Binder design against a DUF2294 family protein

The target is a DUF2294 family protein from Actinomycetota, possibly a single domain of it. The site is a face of beta strands with adjoining loops, met by a 63-residue minibinder of two helices and a connecting loop. All structures and outcomes here are computed, and none has been verified by measurement.

Target sequence: MAVSPEDRSGELGDARVPTDRERISTAIVHTYKREFGKGPESIRVHIADDTVMALLRGGFSIVEESLRRSGRAEVVRDQRRAFGDMVAPTLAAAVSEVIGREVVQVLADTSQDPDLSVVVFVLARA

Starting binder sequence: SKEEKIKAAEQPIKDLLQLALSIAKEADDDDDDFDYEEQQVVLRILLNIIERFLKQIKKEEEQ

Predicted structure:
Amino acid sequence: MAVSPEDRSGELGDARVPTDRERISTAIVHTYKREFGKGPESIRVHIADDTVMALLRGGFSIVEESLRRSGRAEVVRDQRRAFGDMVAPTLAAAVSEVIGREVVQVLADTSQDPDLSVVVFVLARA
Amino acid sequence: SKEEKIKAAEQPIKDLLQLALSIAKEADDDDDDFDYEEQQVVLRILLNIIERFLKQIKKEEEQ
């Protein structure tokens, strides 16, 4: 028997290697934590034929929450958009490395109440 | 060429429309996904993204 207790998959290979979806989720969360100081409360990644989509929920920073409570949600939206533009190349590179395909465009939009963001990565055709 | 750019956009648009349709019908995921209000917001965001993508293709056509 060559399987350790922490490697308790009953099927070869599945439980030991993160899926592409999991790798992308981790990379996106880590980028947001590094750049915003806090990651989303939850993330969901959907991989389709020529797109990858990330759905992010929550994760207001202390500054963003203060601005929102003071009636300045438009400043939070503008800040999120600017930061989204700033991190987009890093996210695109991470997605491209996981998928093995070039990301040719990043599209994103956000909501402040509820706090939701969607990021779409358009992939070059195979 | 313009025709090559339009053709390259067909599958990404189809992907996004399929996801939007799936959200509109009902999620096929576990019940620990977004609640109904959040699903409606996600759908709106996704449709806005599709609209902006289509507008960007049109702008490239005009150049």
């Amino acid at each position: 028997m060559a399987v350790s207790p922490e490697d308790r998959s009953g099927e070869l290979g599945d439980a030991r290697v993160p899926t592409d979806r999991e790798r992308i989720s981790t990379a996106i969360v880590h980028t947001y934590k590094r750049e915003f100081g806090k990651g989303p409360e939850s993330i969901r990644v959907h991989i389709a034929d020529d797109t990858v989509m990330a759905l992010l929920r929550g994760g207001f920073s202390i500054v963003e929450e203060s601005l929102r409570r003071s009636g300045r949600a438009e400043v939070v939206r503008d800040q999120r958009r600017a930061f989204g533009d700033m991190v987009a190349p890093t996210l695109a590179a991470a997605v491209s490395e996981v998928i093995g395909r070039e990301v040719v465009q990043v599209l994103a939009d956000t909501s402040q109440d509820p706090d939701l963001s969607v990021v779409v990565f358009v992939l070059a055709r195979a | 060429s313009k025709e090559e750019k339009i053709k390259a956009a067909e599958q990404p648009i189809k992907d996004l429309l399929q996801l939007a349709l799936s959200i509109a019908k009902e999620a096929d995921d576990d019940d620990d996904d977004f609640d109904y209000e959040e699903q409606q917001v996600v759908l709106r965001i996704l449709l806005n993204i599709i609209e902006r993508f289509l507008k960007q293709i049109k702008k490239e056509e005009e150049q």

Every replacement is made in the binder, on the running best, which is initially the starting design.

1. Problem: Leu16 rests on target Val120, and Ile49 on target Leu107, Ala108, Asp109, Val118 and Val120. Is predicted binding worse or better with p.Leu16Tyr and p.Ile49Gln? Solution: Far worse. The mutant finds no reliable placement. Polar groups probably suit this largely hydrophobic patch poorly, though either replacement could be responsible.

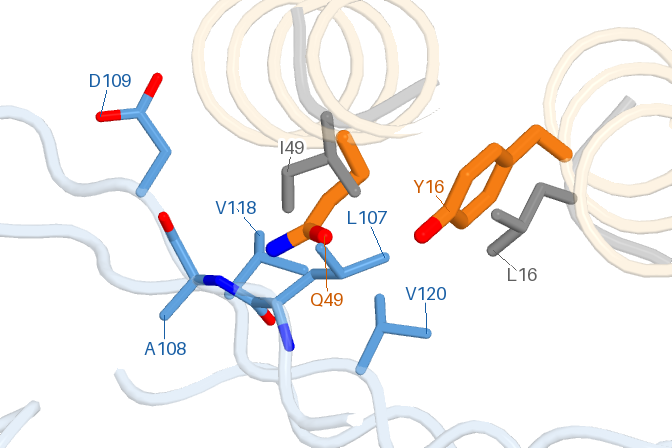
p.Ile49Gln and p.Leu16Tyr overlaid on the earlier pose near target Leu107, Val118 and Val120, with old side chains gray, new ones orange and target residues blue. Here and below, any dashes link polar atoms that lie close in one sampled model; a bond that most other predictions lack is treated as absent in the text.

2. Problem: Leu19 touches target His46 and Met53, while Ile45 touches target Asp109, Thr110, Leu116 and Val118. Do p.Leu19Met and p.Ile45Leu improve predicted binding over the running best? Solution: Yes, and both are carried forward. Met19 keeps the same partners, Leu45 adds target Ser111 and Ser117, and binder Leu46 meets target Met53. Broader packing may explain the pair's gain.

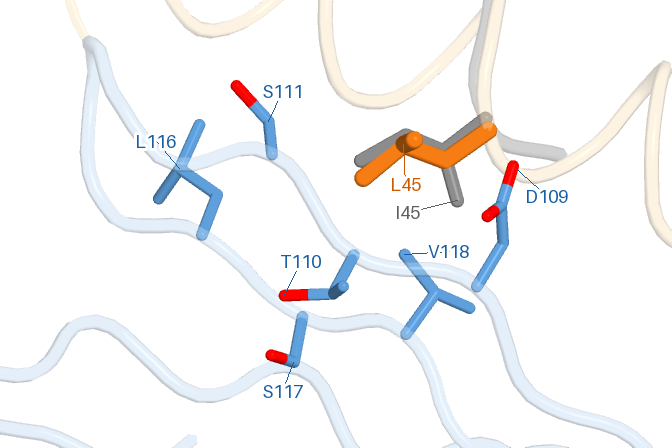
p.Ile45Leu beside target Asp109, Ser111, Ser117 and Val118.

3. Problem: Met19 contacts target His46 and Met53; Phe34, target Arg44, Leu55 and Leu116; and Ile49, the patch around target Leu107. Gln56 grazes target Gln105. Is predicted binding lost with p.Met19Thr, p.Phe34Asp, p.Ile49Lys and p.Gln56Leu? Solution: Yes, it declines sharply, with no dependable docking arrangement. Burying charges at 34 and 49 is a plausible cause, though neither is isolated.

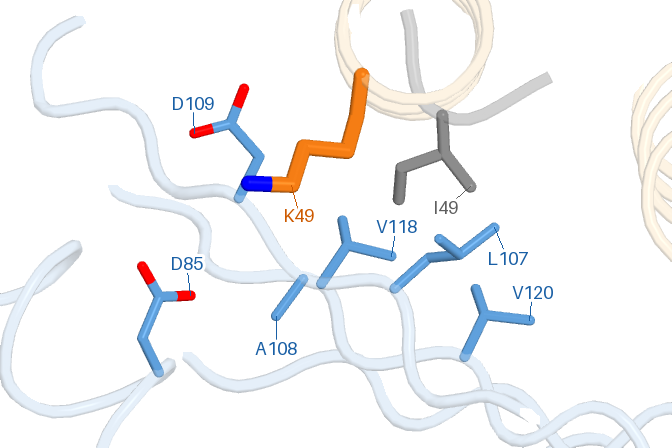
p.Ile49Lys near target Leu107, Asp109, Val118 and Val120.

4. Problem: Phe34 lies against target Arg44, Leu55 and Leu116, and Leu46 against target Met53. Should I expect p.Phe34Trp and p.Leu46Asn to boost binding? Solution: No, expect a large decline. Trp34 adds target Arg57, but Asn46 hardly reaches Met53. Lost hydrophobic cover or the bulkier ring may be to blame.

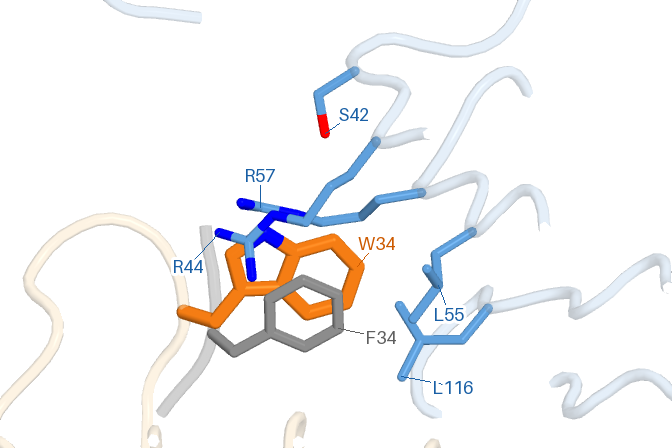
p.Phe34Trp beside target Arg44, Leu55, Arg57 and Leu116.

5. Problem: Lys7 brushes target Arg125, and Val41 sits on target Pro114 and Leu116. Is the p.Lys7Tyr, p.Val41Arg mutant a poorer predicted binder than the running best? Solution: No, about equivalent, so it is not kept. Tyr7 has no lasting partner. Arg41 retains its packing and hydrogen-bonds to target Ser111 and the Asp113 backbone, perhaps offset by binder Phe34 leaving target Leu55.

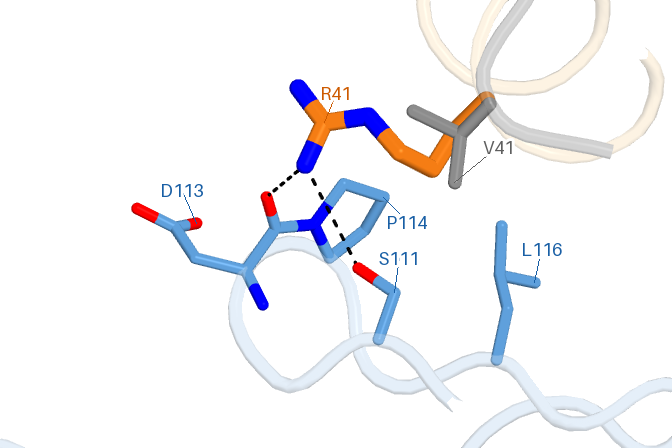
p.Val41Arg near target Ser111, Asp113, Pro114 and Leu116.

6. Problem: Lys7 and Glu37 skim target Arg125 and Pro114 respectively, Ile49 covers the target's Leu107 patch, and Glu60 has no steady partner. Is predicted binding worse or better with p.Lys7Glu, p.Glu37Gln, p.Ile49Phe and p.Glu60Thr? Solution: Neither; essentially unchanged. Phe49 keeps isoleucine's partners, although binder Pro12 loses its packing. Position 49 apparently accepts a larger hydrophobic group.

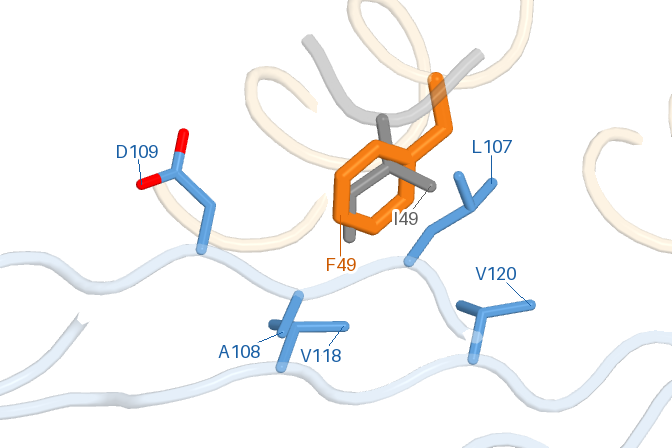
p.Ile49Phe against target Leu107, Val118 and Val120.

7. Problem: Leu45 spans target Asp109 to Ser111 and Leu116 to Val118, while Gln56 grazes target Gln105. Do p.Leu45Arg and p.Gln56Asp improve predicted binding? Solution: No, it is on a par. Arg45 gives up Leu116 and Ser117 but forms a salt bridge with Asp109, and Asp56 hydrogen-bonds to Gln105. Polar gains may balance lost packing.

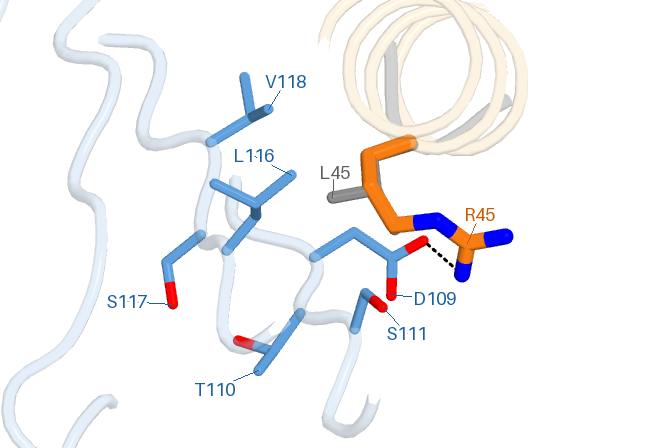
p.Leu45Arg near target Asp109, Thr110, Ser111 and Val118.

8. Problem: Ala8 touches target Arg125. Asp33 has a backbone hydrogen bond to target Arg57, Asn48 bonds to target Asp109, and Arg52 to the target's Ala108 backbone. Is predicted binding lost with p.Ala8Trp, p.Asp33Asn, p.Asn48Arg and p.Arg52Phe? Solution: Yes, it falls steeply. All three hydrogen bonds vanish, Trp8 makes only glancing contact, and binder Val42 and Leu45 lose packing. Phe52 settling on target Gln105 seemingly cannot compensate.

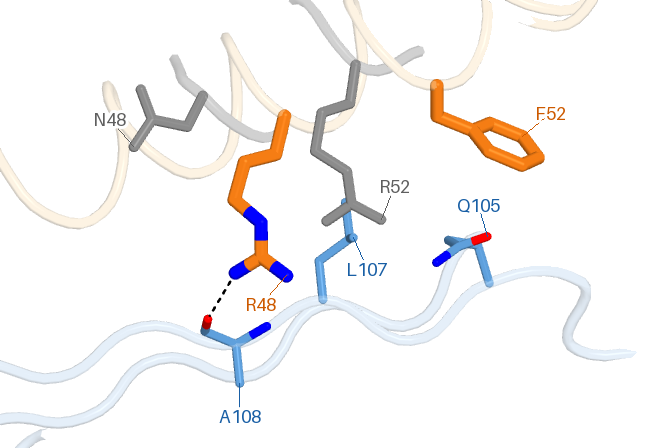
p.Arg52Phe and p.Asn48Arg near target Gln105, Leu107 and Ala108, with the old binder overlaid on the new pose.

9. Problem: Glu38 forms a salt bridge with target Arg57 and touches target Pro114 and Leu116. Leu45 extends to target Thr110 and Ser111. Should I expect p.Glu38Phe and p.Leu45Val to boost binding? Solution: No, expect a decline. Phe38 contacts Arg57 without pairing charges, Val45 retains only target Asp109, Leu116 and Val118, and binder Asn48 loses its hydrogen bond. Either replacement could account for this.

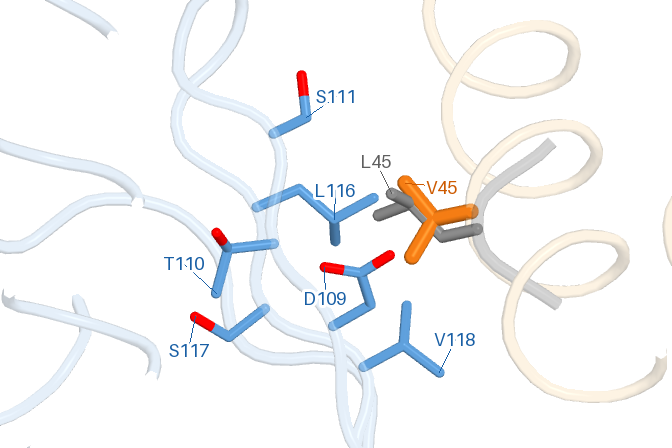
p.Leu45Val beside target Asp109, Thr110, Ser111 and Val118.

10. Problem: Gln11 hydrogen-bonds to target Asp49, and Asp15 to target Thr51 and the backbone from Asp49 to Thr51. Is the p.Gln11Glu, p.Asp15Ala mutant a poorer predicted binder? Solution: Yes, much poorer. The binder shifts, leaving Glu11 just grazing target Arg125 and Ala15 on target Val122. Losing the hydrogen bonds while introducing Glu11 beside an acidic loop probably unsettles this arrangement.

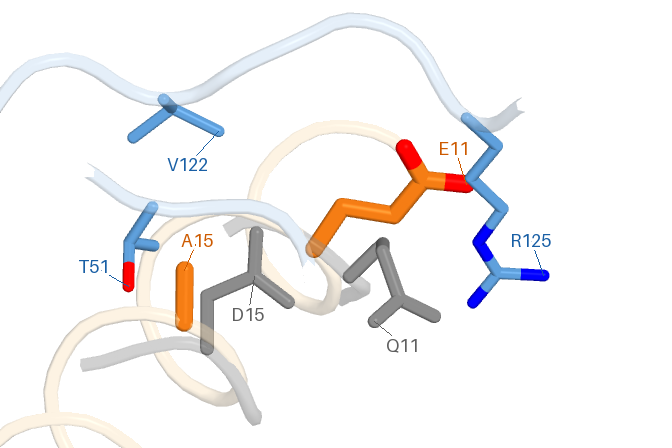
p.Asp15Ala and p.Gln11Glu near target Thr51, Val122 and Arg125, with the old binder overlaid on the new pose.

11. Problem: Pro12 touches target Asp50 and Val122, and Met19 touches target His46 and Met53. Is predicted binding worse or better with p.Pro12Ile and p.Met19Leu? Solution: Better, and both are kept. Ile12 holds Val122, while Leu19 trades His46 for target Val120. Binder Gln11 leaves the acidic loop, and binder Asp15 now pairs with target Arg125. Removing a helix-disrupting proline may help the first helix settle.

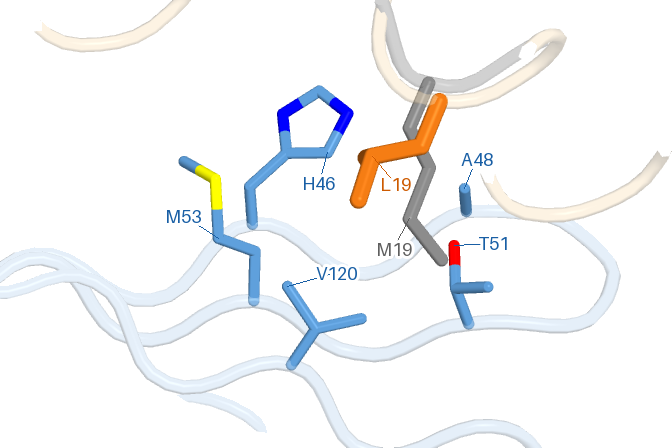
p.Met19Leu near target His46, Met53 and Val120, with the old binder overlaid on the new pose.

12. Problem: Ala8 and Lys14 lack steady partners, Asp15 pairs with target Arg125 but lies near target Asp50, and Leu46 touches target Met53. Do p.Ala8Arg, p.Lys14Glu, p.Asp15Ala and p.Leu46Ile improve predicted binding? Solution: Yes, and all four are carried forward. Glu14 takes over the Arg125 salt bridge, while Arg8, Ala15 and Ile46 make only light contacts. Removing Asp15 plausibly relieves repulsion from Asp50 and, unlike in mutant 10, it no longer sacrifices a hydrogen-bond network.

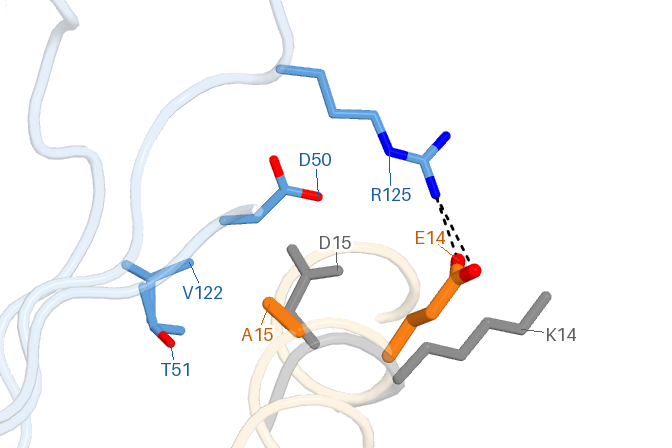
p.Asp15Ala and p.Lys14Glu near target Asp50, Thr51, Val122 and Arg125.

13. Problem: Leu21 has no stable target contact, and Asp33 forms a salt bridge with target Arg44. Is predicted binding lost with p.Leu21Glu and p.Asp33Gln? Solution: No, it is preserved, and the running best stands. Glu21 stays clear and Gln33 only brushes Arg44, suggesting that this bridge contributes little.

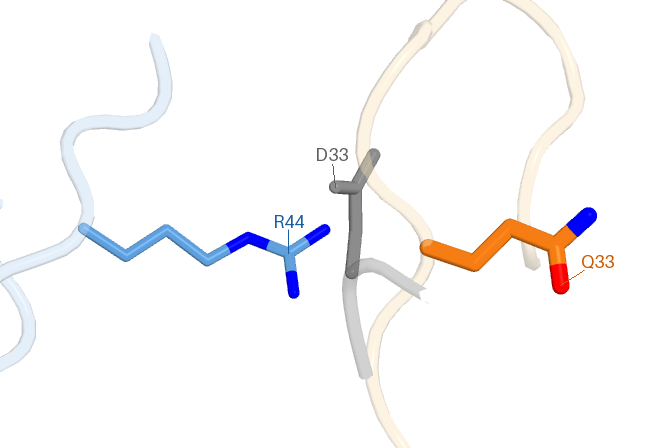
p.Asp33Gln beside target Arg44.

14. Problem: Neither Gln18 nor Gln39 touches the target consistently. Should I expect p.Gln18Asn and p.Gln39Thr to boost binding? Solution: No, expect little change. The new side chains also lack partners, which probably explains the indifference.

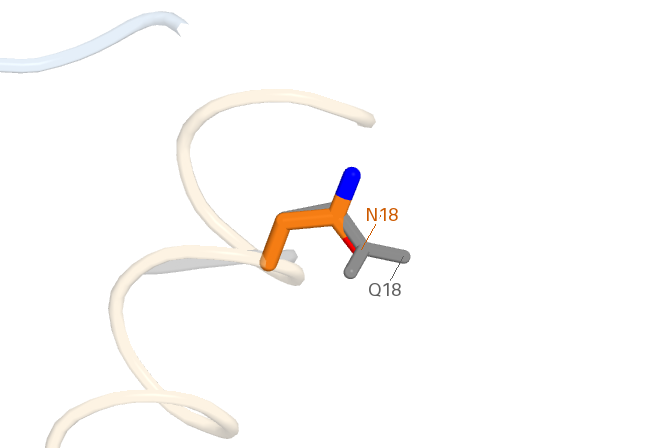
p.Gln18Asn, with no target residue close enough to draw.

15. Problem: Ile23 rests on target His46 and Met53, while Gln56 has no steady partner. Is the p.Ile23Val, p.Gln56Arg mutant a poorer predicted binder? Solution: No, about equivalent. Val23 touches both more lightly, and Arg56 skims target Gln105 and Leu107. Binder Glu26 and Ile46 move onto His46 and Met53 respectively, perhaps compensating.

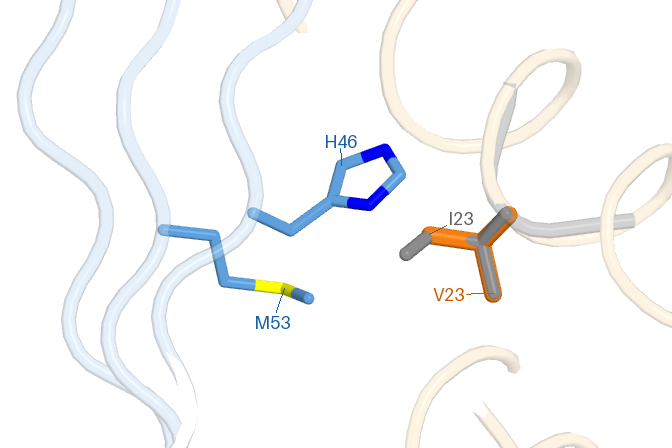
p.Ile23Val beside target His46 and Met53.

16. Problem: Asp33 pairs with target Arg44, and Val41 contacts target Pro114 and Leu116. Is predicted binding worse or better with p.Asp33Gln and p.Val41Thr? Solution: Neither. The salt bridge again seems dispensable, and threonine, shaped much like valine, keeps both contacts.

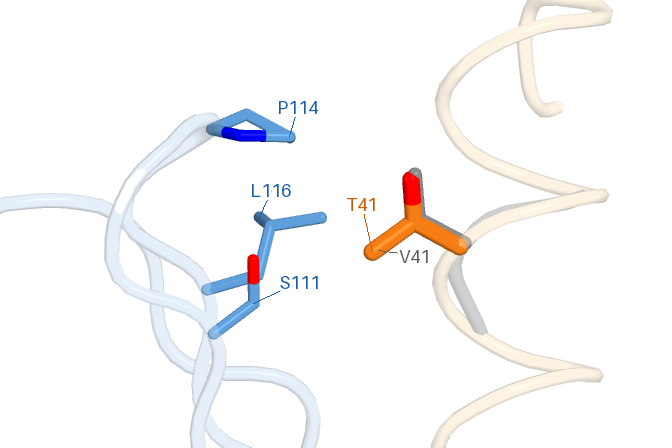
p.Val41Thr near target Ser111, Pro114 and Leu116.

17. Problem: Ile23 touches target His46 and Met53, while Lys25 makes no lasting contact. Do p.Ile23Val and p.Lys25Glu improve predicted binding? Solution: No, it is on a par. Val23 keeps both partners, binder Glu26 and Ile46 again close in, and Glu25 remains free. A smaller hydrophobic residue appears sufficient at 23.

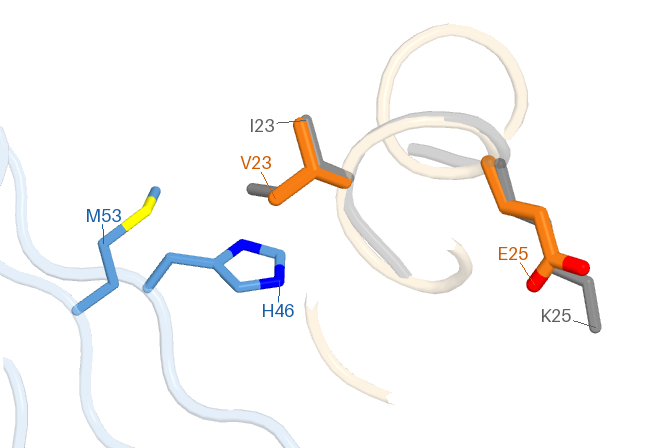
p.Ile23Val and p.Lys25Glu, with target His46 and Met53.

18. Problem: Arg8 grazes target Val104, and Leu45 contacts target Asp109, Thr110, Ser111 and Val118. Is predicted binding lost with p.Arg8Gly and p.Leu45Met? Solution: No, it is preserved. Gly8 drops a marginal contact, while Met45 adds target Leu116 and Ser117. Methionine's length probably lets it stand in for leucine.

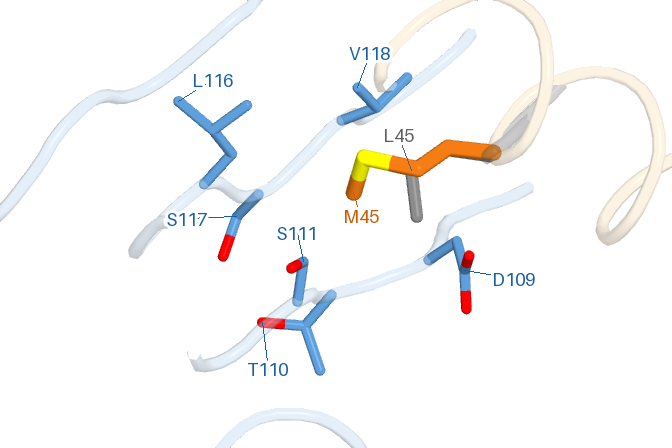
p.Leu45Met near target Asp109, Ser111, Leu116 and Val118.

19. Problem: Arg8 brushes target Val104, Glu14 pairs with target Arg125, Ala15 skims target Asp50, Thr51 and Val122, and Leu45 reaches target Thr110 and Ser111. Should I expect p.Arg8Glu, p.Glu14Pro, p.Ala15Pro and p.Leu45Val to boost binding? Solution: No, expect a decline. The salt bridge disappears, Val45 keeps only target Asp109 and Val118, and binder Asn48 and Ile49 lose contacts. Pro15 does pack against Asp50 and Val122, but consecutive prolines may strain the helix. Valine's short reach is also suspect, as in mutant 9.

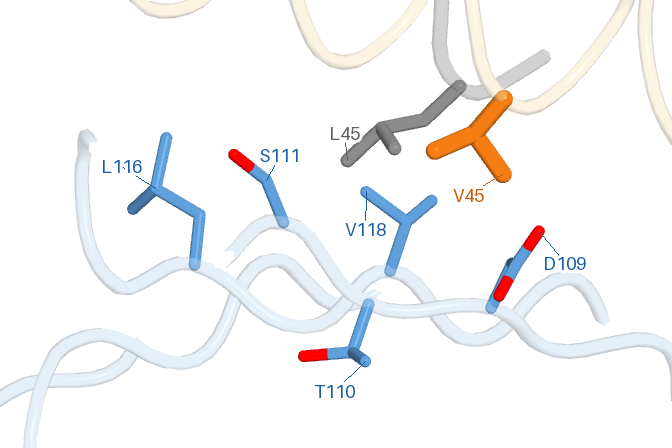
p.Leu45Val near target Asp109, Thr110, Ser111 and Val118.

The overall best is mutant 12, predicted to bind far better than the start, with a confidently modelled interface. It carries p.Ala8Arg, p.Pro12Ile, p.Lys14Glu, p.Asp15Ala, p.Ile45Leu and p.Leu46Ile.

Final binder sequence: SKEEKIKRAEQIIEALLQLALSIAKEADDDDDDFDYEEQQVVLRLILNIIERFLKQIKKEEEQ

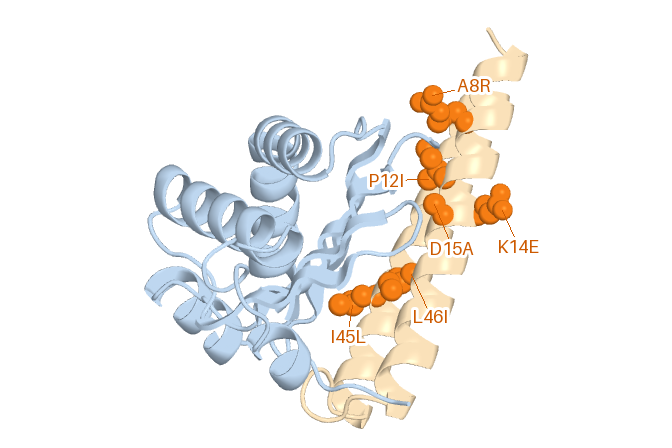
The final complex, with the target pale blue, the binder pale orange and side chains that differ from the start as orange spheres.

The predictions favor hydrophobic cover across the target's strands: binder Ile12 and Leu16 over target Val122, Leu107 and Val120; binder Leu19 and Ile23 over target Met53; and binder Phe34 and Val42 over target Leu55. Binder position 49 suits isoleucine or phenylalanine. Position 45 suits a side chain long enough to reach target Ser111, such as leucine, methionine or even arginine.

Around this core, the predictions favor binder Glu14 opposite target Arg125, binder Glu38 opposite target Arg57, and binder Asn48 and Arg52 beside target Asp109. A small, neutral residue suits 15 once its hydrogen bonds are gone and Glu14 supplies the salt bridge. Binder positions 33 and 41 are forgiving. Although these warnings come from combined replacements, the predictions argue against polar residues at 16, 46 and 49, aspartate or tryptophan at 34, valine at 45, prolines within the first helix, and stripping away several hydrogen bonds at once.